Designing a Binder for the Type III Secretion Chaperone SycN: A Worked Example

A tryptophan on an exposed strand is the most distinctive feature of this site. It offers a broad, flat, greasy surface, with arginines nearby on the same stretch of chain and a helix carrying cysteine and leucine beside it. A binder here must satisfy both oily and charged surfaces. The target is the type III secretion chaperone SycN from Verrucomicrobiaceae, and the binder is a minibinder of 87 residues. All structures and outcomes below are computed, not measured, and real binding may differ.

Target sequence: MTSLFDETLAEFGRSIGMEGLALRENNALMLDMQRLGTLAVELIGERSEDVSISLIRQIETPDESACARLLELCHYRAPAPFPARVGWTRSGQLLFAVRMDGYLFTLPNMHQALDWLTSLHDQSSTFVRSA
Starting binder sequence: MSEEEENRELLRRLKDRVASGKPGFEPGPPSEQWYVLLDFVPKNKRLIKILGRLMYRLVRAEDPEEAERIARETIEELEEAIEEIES

This is the structural model for those sequences.
Amino acid sequence: MTSLFDETLAEFGRSIGMEGLALRENNALMLDMQRLGTLAVELIGERSEDVSISLIRQIETPDESACARLLELCHYRAPAPFPARVGWTRSGQLLFAVRMDGYLFTLPNMHQALDWLTSLHDQSSTFVRSA
Amino acid sequence: MSEEEENRELLRRLKDRVASGKPGFEPGPPSEQWYVLLDFVPKNKRLIKILGRLMYRLVRAEDPEEAERIARETIEELEEAIEEIES
């Protein structure tokens, strides 16, 4: 039997032309979305019941003012579809992420989250430079 | 939530992450060991600047020990700034 989470992932894969999308044994999936960046979907939390959706792009290391502006993108926006977080990977890539309860992980919400994360990255491109 | 409550919530969250051994880090994608995420961004511009410097320094940190030291120093800076704002 396939869980609702597994079915949503499979449906998302089909919607972007990819069959067989599934989490690996480490409860995570990473997918190169060519022009959008690297998409990561992870089960998180103590009981692996929450979903983290991240979009990652390589950028040139920002200066202090750019870091402050990145933070403002996440707090300045009045009710976004999802509260977003900003950060960096260990290797210095820019990351925006949303977290949702597992019961909210549906195909429409996945697409909305991806669109939102893409928008945040696109907005950031006016003051951070792609690498 | 009042601005004072927001500022104290920011400080509480950052302290909790440092105490858990994850100073601003969460488990990230499988290809990464750790990354920096901030769950809460206050409205006060002085605090935003301090957090911007935190992120700037963490991106340049060479190891987790340096990252922890940076986060602890930033907590002290935030405490001082919040006290001054409230006075």
């Amino acid at each position: 039997m396939t869980s609702l989470f597994d079915e949503t992932l499979a449906e998302f894969g089909r919607s972007i032309g990819m069959e067989g999308l599934a989490l690996r044994e480490n409860n995570a999936l990473m997918l190169d979305m060519q022009r959008l960046g690297t998409l990561a979907v992870e089960l998180i939390g103590e009981r692996s019941e929450d979903v983290s959706i991240s979009l990652i792009r390589q950028i040139e290391t920002p200066d202090e003012s750019a870091c402050a502006r990145l933070l403002e993108l996440c707090h300045y926006r009045a009710p976004a579809p999802f509260p977003a977080r900003v950060g960096w990977t260990r290797s210095g890539q820019l990351l925006f992420a949303v977290r949702m309860d597992g019961y909210l992980f549906t195909l429409p919400n996945m697409h909305q989250a991806l669109d939102w994360l893409t928008s945040l990255h696109d907005q950031s491109s006016t003051f951070v430079r792609s690498a | 939530m009042s601005e004072e409550e927001e500022n104290r919530e920011l400080l509480r969250r950052l302290k909790d992450r440092v105490a858990s051994g994850k100073p601003g880090f969460e488990p990230g994608p499988p290809s990464e060991q750790w990354y920096v995420l901030l769950d809460f961004v206050p409205k006060n511009k002085r605090l935003i600047k301090i957090l911007g410097r935190l992120m700037y320094r963490l991106v340049r940190a060479e190891d987790p020990e340096e990252a922890e030291r940076i986060a602890r120093e930033t907590i002290e800076e935030l405490e001082e700034a919040i006290e001054e704002i409230e006075s």

The tryptophan is Trp88 of the target. In the starting design, binder residues Met55 and Val59, both on helix 2, pack on it. Met55 also reaches target Cys67, Leu71 and Val86. On the binder's first strand, Tyr35 packs on target Thr89 and Leu95, while Leu37 covers Arg85, Val86 and Leu95. Binder Trp34 lies on target Arg90, and binder Asp39 forms a salt bridge with target Arg85. Each trial below is compared with the current lead, which at first is this starting design.

When P42Y + D63E is applied, predicted contact with the target should weaken greatly. Pro42, in a binder loop, only grazes target His75, and Asp63, in another loop, has no steady partner. The model finds no reliable placement for the altered binder, so its new contacts cannot be read. The bulk of tyrosine may be hard to fit in place of proline, but the pair is not separated. The starting design remains the current lead.

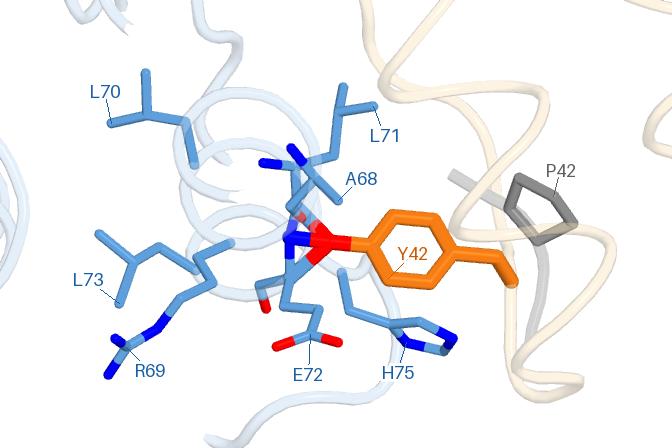
Close-up of P42Y, with the old side chain gray, the new one orange, and target residues including Leu71, Glu72 and His75 blue. Dashes in these pictures mark polar contacts in a single prediction; the discussion ignores those that don't recur across predictions.

Consider V41E + M55Y + V59S, which is predicted to worsen binding severely. Val41 packs on target Leu71 and His75, Met55 fills the space between Cys67, Leu71, Val86 and Trp88, and Val59 rests on Trp88. The replacements bring a charge, a bulky ring and a small polar group to this largely oily surface. That loss of greasy character is a plausible cause, though the model gives no trustworthy pose and the three effects cannot be divided. The lead is unchanged.

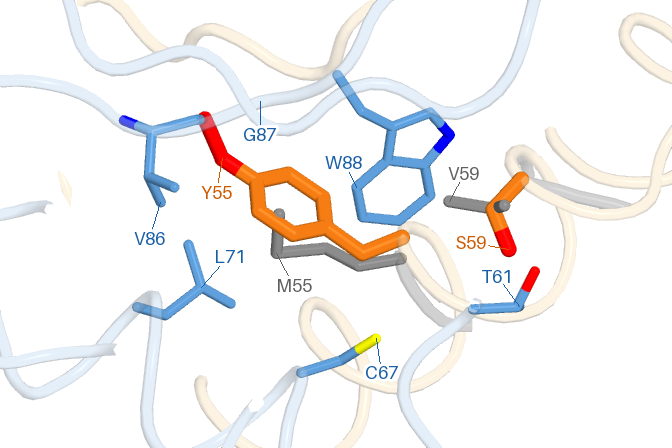
Close-up of M55Y and V59S near target residues Cys67, Leu71, Val86 and Trp88.

L37A + A61G renders the binder neither more nor less potent at binding the target, by prediction. Ala37 still touches target Arg85 but no longer reaches Val86 or Leu95, as expected of a shorter side chain. At position 61, the backbone hydrogen bond to target Arg90 disappears. Binder Trp34 gains packing on Trp88, which may offset part of the loss. The starting design stays in front.

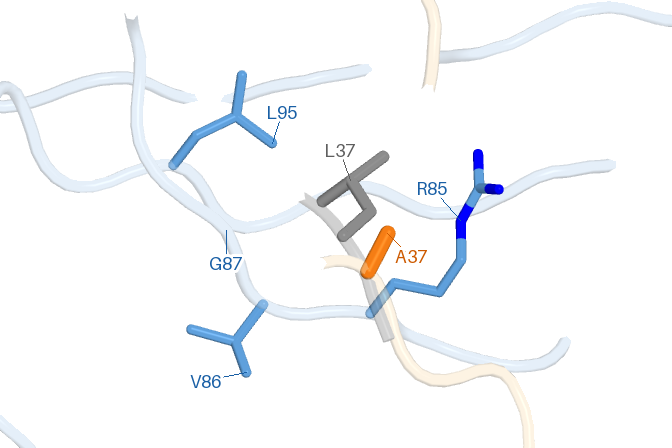
Close-up of L37A beside target residues Arg85, Val86 and Leu95.

It would seem that G52F + V59S leaves predicted affinity for the target far lower. Gly52, on helix 2, lies close to target Cys67, Ala68 and Leu71 with only light contact, while Val59 packs on Trp88. A large ring may be too bulky where glycine sits so near the target, and serine is less oily than valine. No dependable pose emerges to test either idea, and the two replacements are not isolated. The lead does not change.

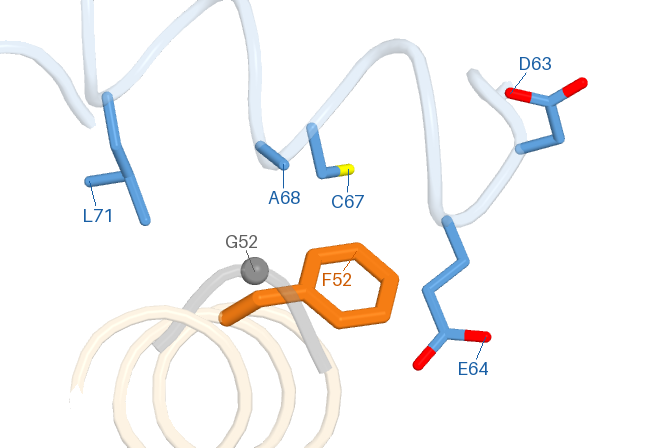
Close-up of G52F near target residues Cys67, Ala68 and Leu71.

When I48G + Y56F + D63E is applied, predicted contact with the target should weaken. Ile48 packs on target Ala68 and Glu72, and Tyr56 on Asp63 and Glu64; binder Asp63 has no steady contact. Glycine removes the whole side chain at 48, which may cost packing, but the model does not settle on a pose and the blame cannot be assigned. The starting design is kept.

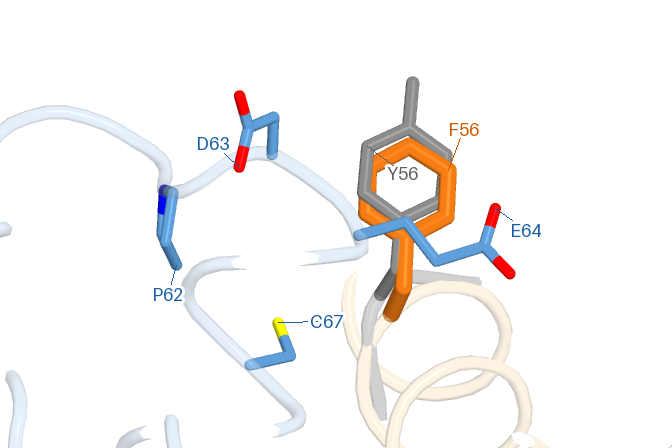
Close-up of Y56F beside target residues Asp63, Glu64 and Cys67.

Consider L37D, which is predicted to leave binding alone. Leucine's packing on target Val86 and Leu95 is lost, but Asp37 forms a salt bridge with Arg85. Elsewhere, the backbone of binder Val41 gains a hydrogen bond to target His75, and binder Lys45 gains a salt bridge with target Glu72. Opposite charges may therefore make up for the lost oily contact. The lead stands.

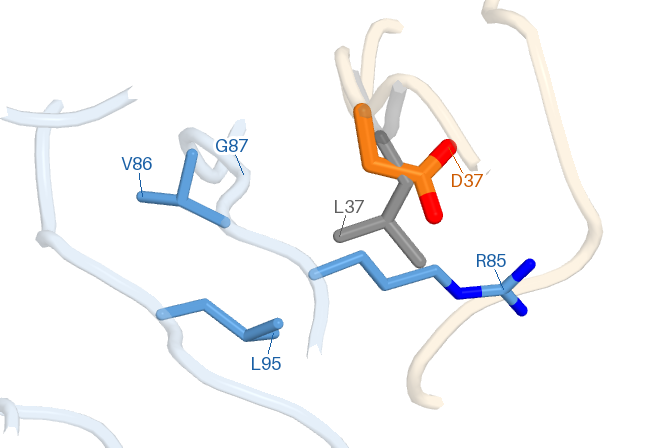
Close-up of L37D, facing target Arg85 with Val86 and Leu95 nearby.

P30A + G52I + V59L renders the binder less potent at binding the target, by prediction. Pro30 lightly touches target Met30, Gly52 lies near Cys67, Ala68 and Leu71, and Val59 packs on Trp88. Isoleucine may be too large for the tight spot at 52, but with no reliable pose and three replacements together, this remains tentative. The starting design is retained.

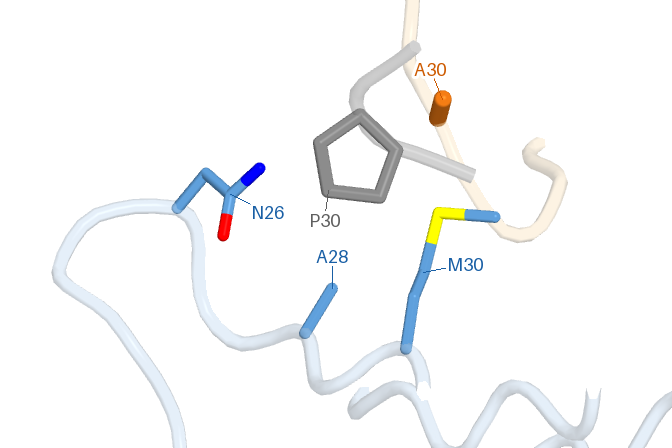
Close-up of P30A near target residues Ala28 and Met30.

It would seem that Q33E + D39K + R60S leaves predicted affinity for the target where it was. Glu33 gains a salt bridge with target Arg90, whereas Lys39 gives up Asp39's salt bridge with Arg85 and only packs on it. Ser60 loses light contact with target Thr61 and Pro62. The backbone of Met55 gains a hydrogen bond to Trp88. One charge pair gained for one lost may explain the balance. The lead is unaltered.

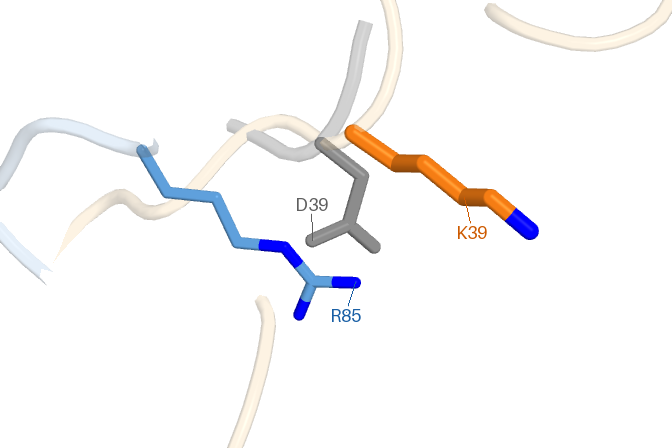
Close-up of D39K facing target Arg85.

When F25D + W34N + I85V is applied, predicted contact with the target should weaken. Trp34 packs on target Arg90, and Asn34 makes no steady contact at all. Asp25 gains only a faint touch on Arg90, and position 85, on helix 3, is away from the interface before and after. Loss of the large aromatic surface at 34 is the likeliest reason, though it is not tested alone. The starting design remains the lead.

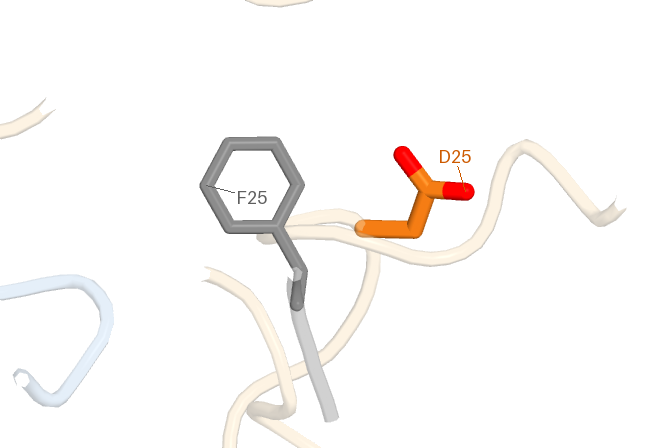
Close-up of F25D, with the old binder laid onto the new pose and no target residue near enough to be drawn.

Consider Y35K + L38F, which is predicted to improve binding. Lys35 keeps the contact with target Thr89 and exchanges Leu95 for Arg90, despite the like charge there. Phe38 packs on Leu71, which Leu38 only grazed, and its backbone hydrogen-bonds with that of Val86. Binder Trp34 now reaches Ile56, Thr89 and Leu95, while Met55 loses Leu71. The larger oily surface at 38 may help, but the pair shares the credit. This design becomes the current lead.

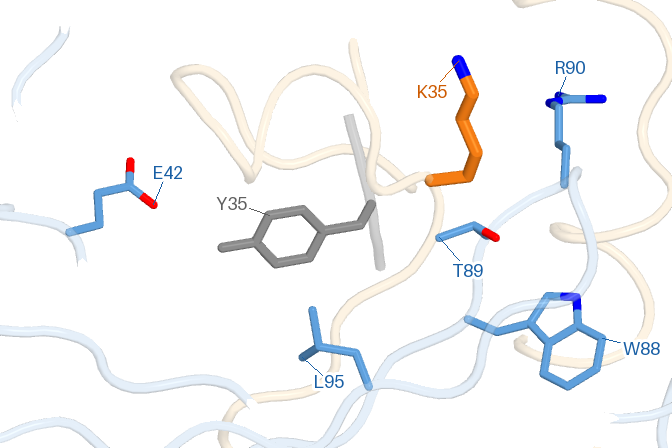
Close-up of Y35K near target residues Trp88, Thr89, Arg90 and Leu95.

E26D renders the binder neither more nor less potent at binding the target, by prediction. Glu26, in a loop, barely reaches target Arg85, and the shorter Asp26 does not reach it steadily. Binder Trp34 also loses its packing on Ile56. So slight a contact probably contributes little. The lead keeps Glu26.

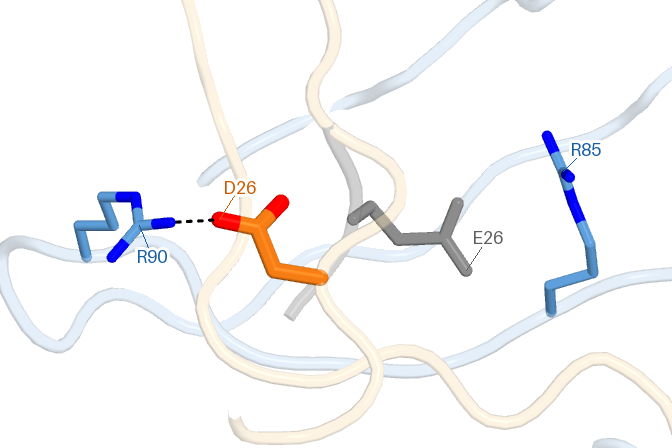
Close-up of E26D near target residues Arg85 and Arg90.

It would seem that E26D + W34F + V59I leaves predicted affinity for the target higher. Phe34 keeps Leu95 but gives up Ile56 and Thr89, while Ile59 holds Trp88 and adds Pro62. Binder Ser31 gains a hydrogen bond to target Glu42, and Met55 regains Leu71. Since E26D alone is neutral against this same lead, the gain probably depends on the other two, perhaps through isoleucine's extra oily surface. All three replacements enter the current lead.

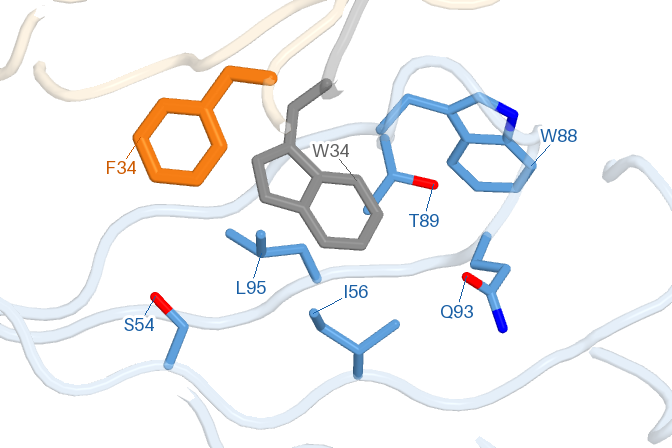
Close-up of W34F near target residues Ile56, Trp88, Thr89 and Leu95.

When L37Y is applied, predicted contact with the target should strengthen. Yet position 37 itself packs on Arg85 both before and after. The gains lie elsewhere: binder Glu6 on target Tyr76, Phe34 on Thr89, and Lys43 on Arg77. Val41 loses Cys74 and Met55 loses Val86. The replacement acts alone, so the benefit is its own, but the direct contacts do not explain it. Tyr37 joins the current lead.

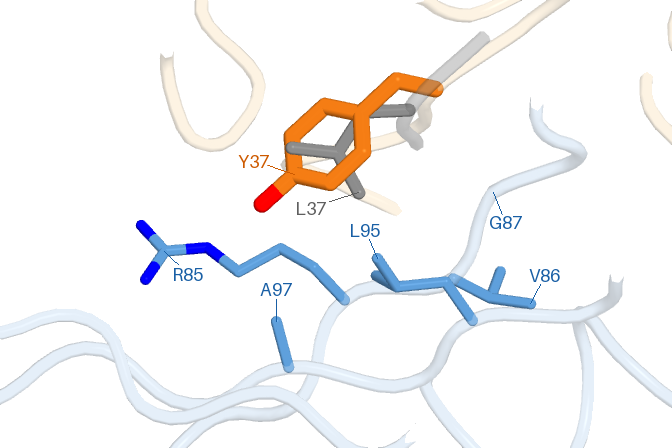
Close-up of L37Y beside target residues Arg85, Val86 and Leu95.

Consider Q33I, which is predicted to leave binding alone. The backbone of residue 33 hydrogen-bonds with that of target Arg90 in both versions, and Phe34 loses its contact with Thr89. The preserved link is made by the backbone, which may be why the side chain matters little. The lead retains Gln33.

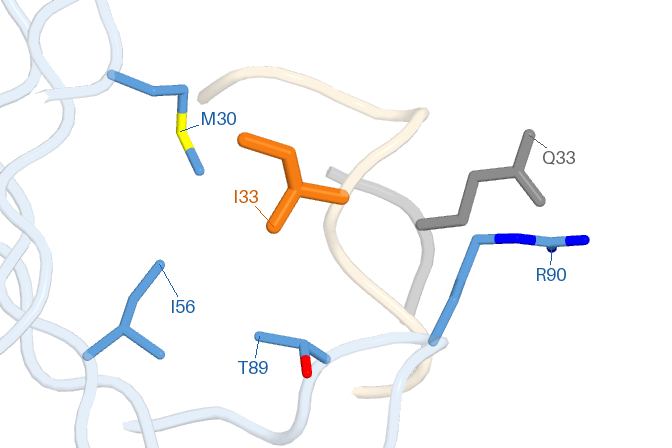
Close-up of Q33I near target residues Thr89 and Arg90.

Y37D + M55F renders the binder less potent at binding the target, by prediction. Asp37 forms a salt bridge with Arg85, as does binder Asp39. Phe55 keeps Cys67 and adds Leu70, Leu71, Val86 and Gly87, and Tyr56 gains Cys67; only Phe34's contact with Thr89 is lost. The contacts mostly increase, so they do not explain the decline. Tyr37 and Met55 stay in the lead.

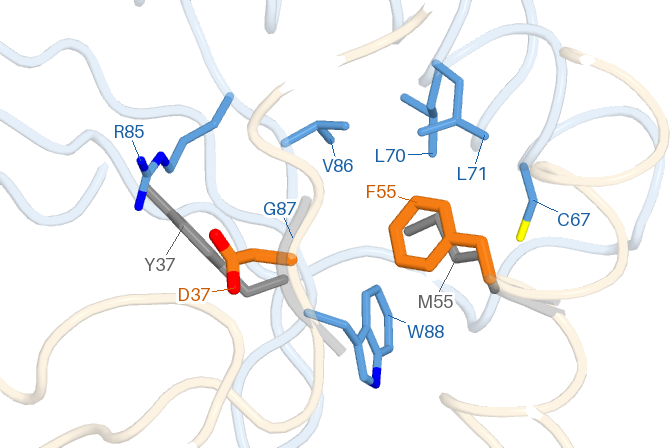
Close-up of M55F and Y37D near target residues Cys67, Leu71, Arg85 and Val86.

It would seem that V36I + K43E + I59Q leaves predicted affinity for the target far lower. Val36 packs on Trp88 and pairs with it backbone to backbone; Ile36 has no steady contact. Glu43 trades Arg77 for His75. Gln59 stays on Trp88, loses Pro62, and its side chain hydrogen-bonds to the backbone of Gly92. Backbone pairing between Val41 and target Tyr76 also vanishes. Losing these strand links may be costly, though no single replacement can be blamed. The lead is kept.

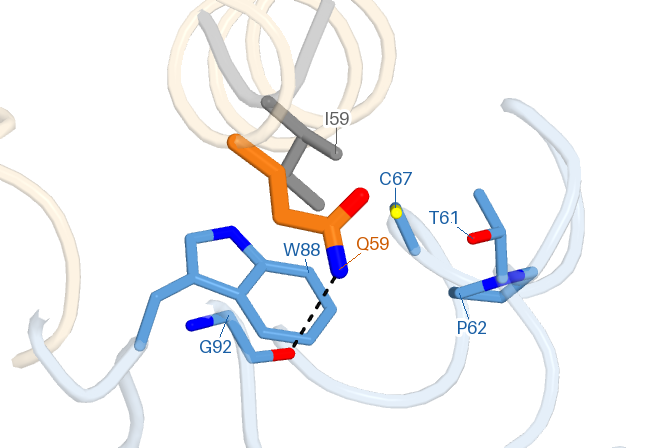
Close-up of I59Q near target residues Pro62, Trp88 and Gly92.

When F40L is applied, predicted contact with the target should persist unchanged. Both side chains, in a binder loop, pack on target Tyr76, and Val41 gains Cys74. Leucine is also oily, which may be enough at this position. The lead continues with Phe40.

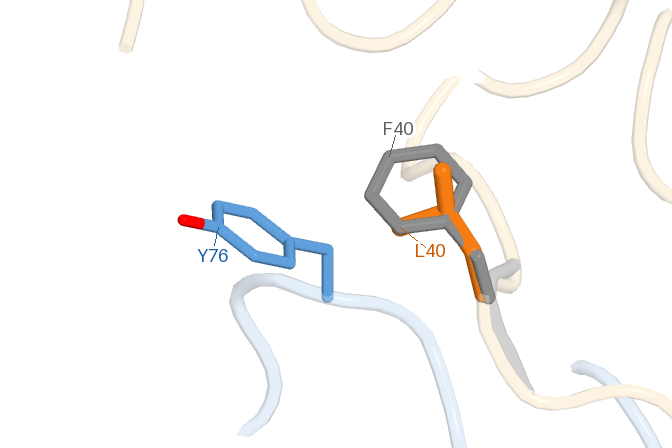
Close-up of F40L packing on target Tyr76.

Consider I59V, which is predicted to worsen binding. Val59 still packs on Trp88 but loses Pro62, consistent with its smaller side chain. Met55 gains Val86, while Ser31 loses its hydrogen bond to Glu42 and Lys43 loses Arg77. Here the replacement stands alone, so the decline belongs to it. The lead keeps Ile59.

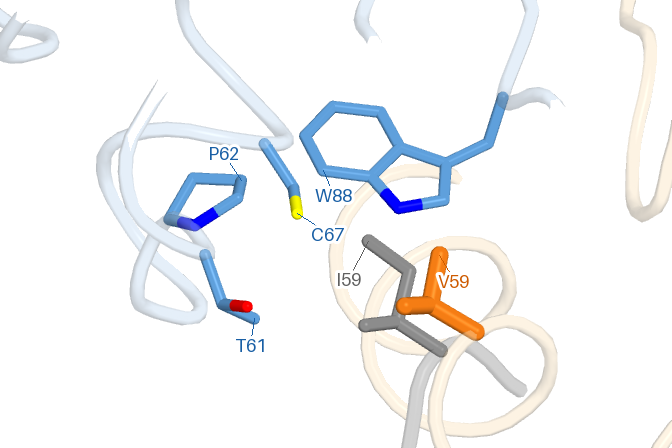
Close-up of I59V near target residues Pro62, Cys67 and Trp88.

The best design overall is therefore the lead that carries E26D, W34F, Y35K, L37Y, L38F and V59I, and it is predicted to bind far better than the starting design.

Best binder sequence: MSEEEENRELLRRLKDRVASGKPGFDPGPPSEQFKVYFDFVPKNKRLIKILGRLMYRLIRAEDPEEAERIARETIEELEEAIEEIES

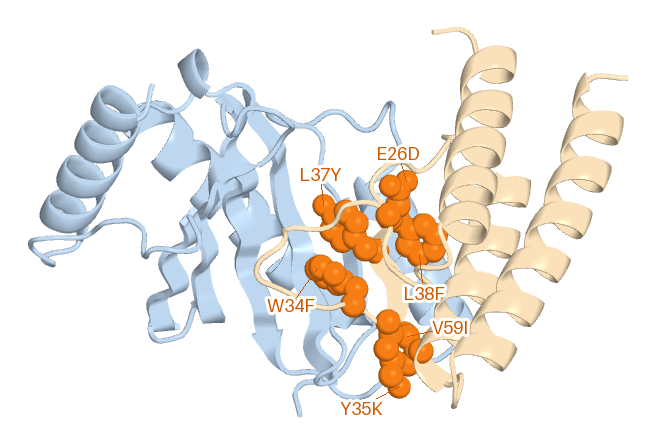
The whole computed complex, with the target pale blue, the binder pale orange, and the side chains that differ from the starting design shown as orange spheres.

What this target wants, so far as the predictions show, is a strand that pairs with its own and a helix that covers its tryptophan. Binder positions 33, 35, 36, 38 and 41 all make backbone-to-backbone hydrogen bonds, to target Arg90, Trp88, Val86 and Tyr76. The predictions favor keeping valine at 36 and phenylalanine at 38, though neither is tested alone.

On helix 2, position 59 has the clearest preference. Isoleucine, which spans Trp88 and Pro62, is favored over valine, and designs with serine, leucine or glutamine there all fare worse in combination. Methionine suits 55 better than the aromatic rings tried, again only in combination. Position 52 seems to need glycine, since both larger residues appear in weakened designs, each alongside a change at 59.

Near target Thr89 and Leu95, position 34 favors an aromatic side chain; asparagine loses the contact. Position 37, facing Arg85, tolerates alanine or aspartate in place of leucine, but tyrosine is favored. A salt bridge to Arg85 is not enough by itself to improve the prediction. Lysine at 35 is compatible with the best design despite nearby Arg90.

Positions 26, 33 and 40 are forgiving of the single replacements tried, so they offer room for other needs. The predictions advise against placing polar or charged groups on the oily patch around Leu71 and Trp88, crowding position 52, or trimming the side chain at 59.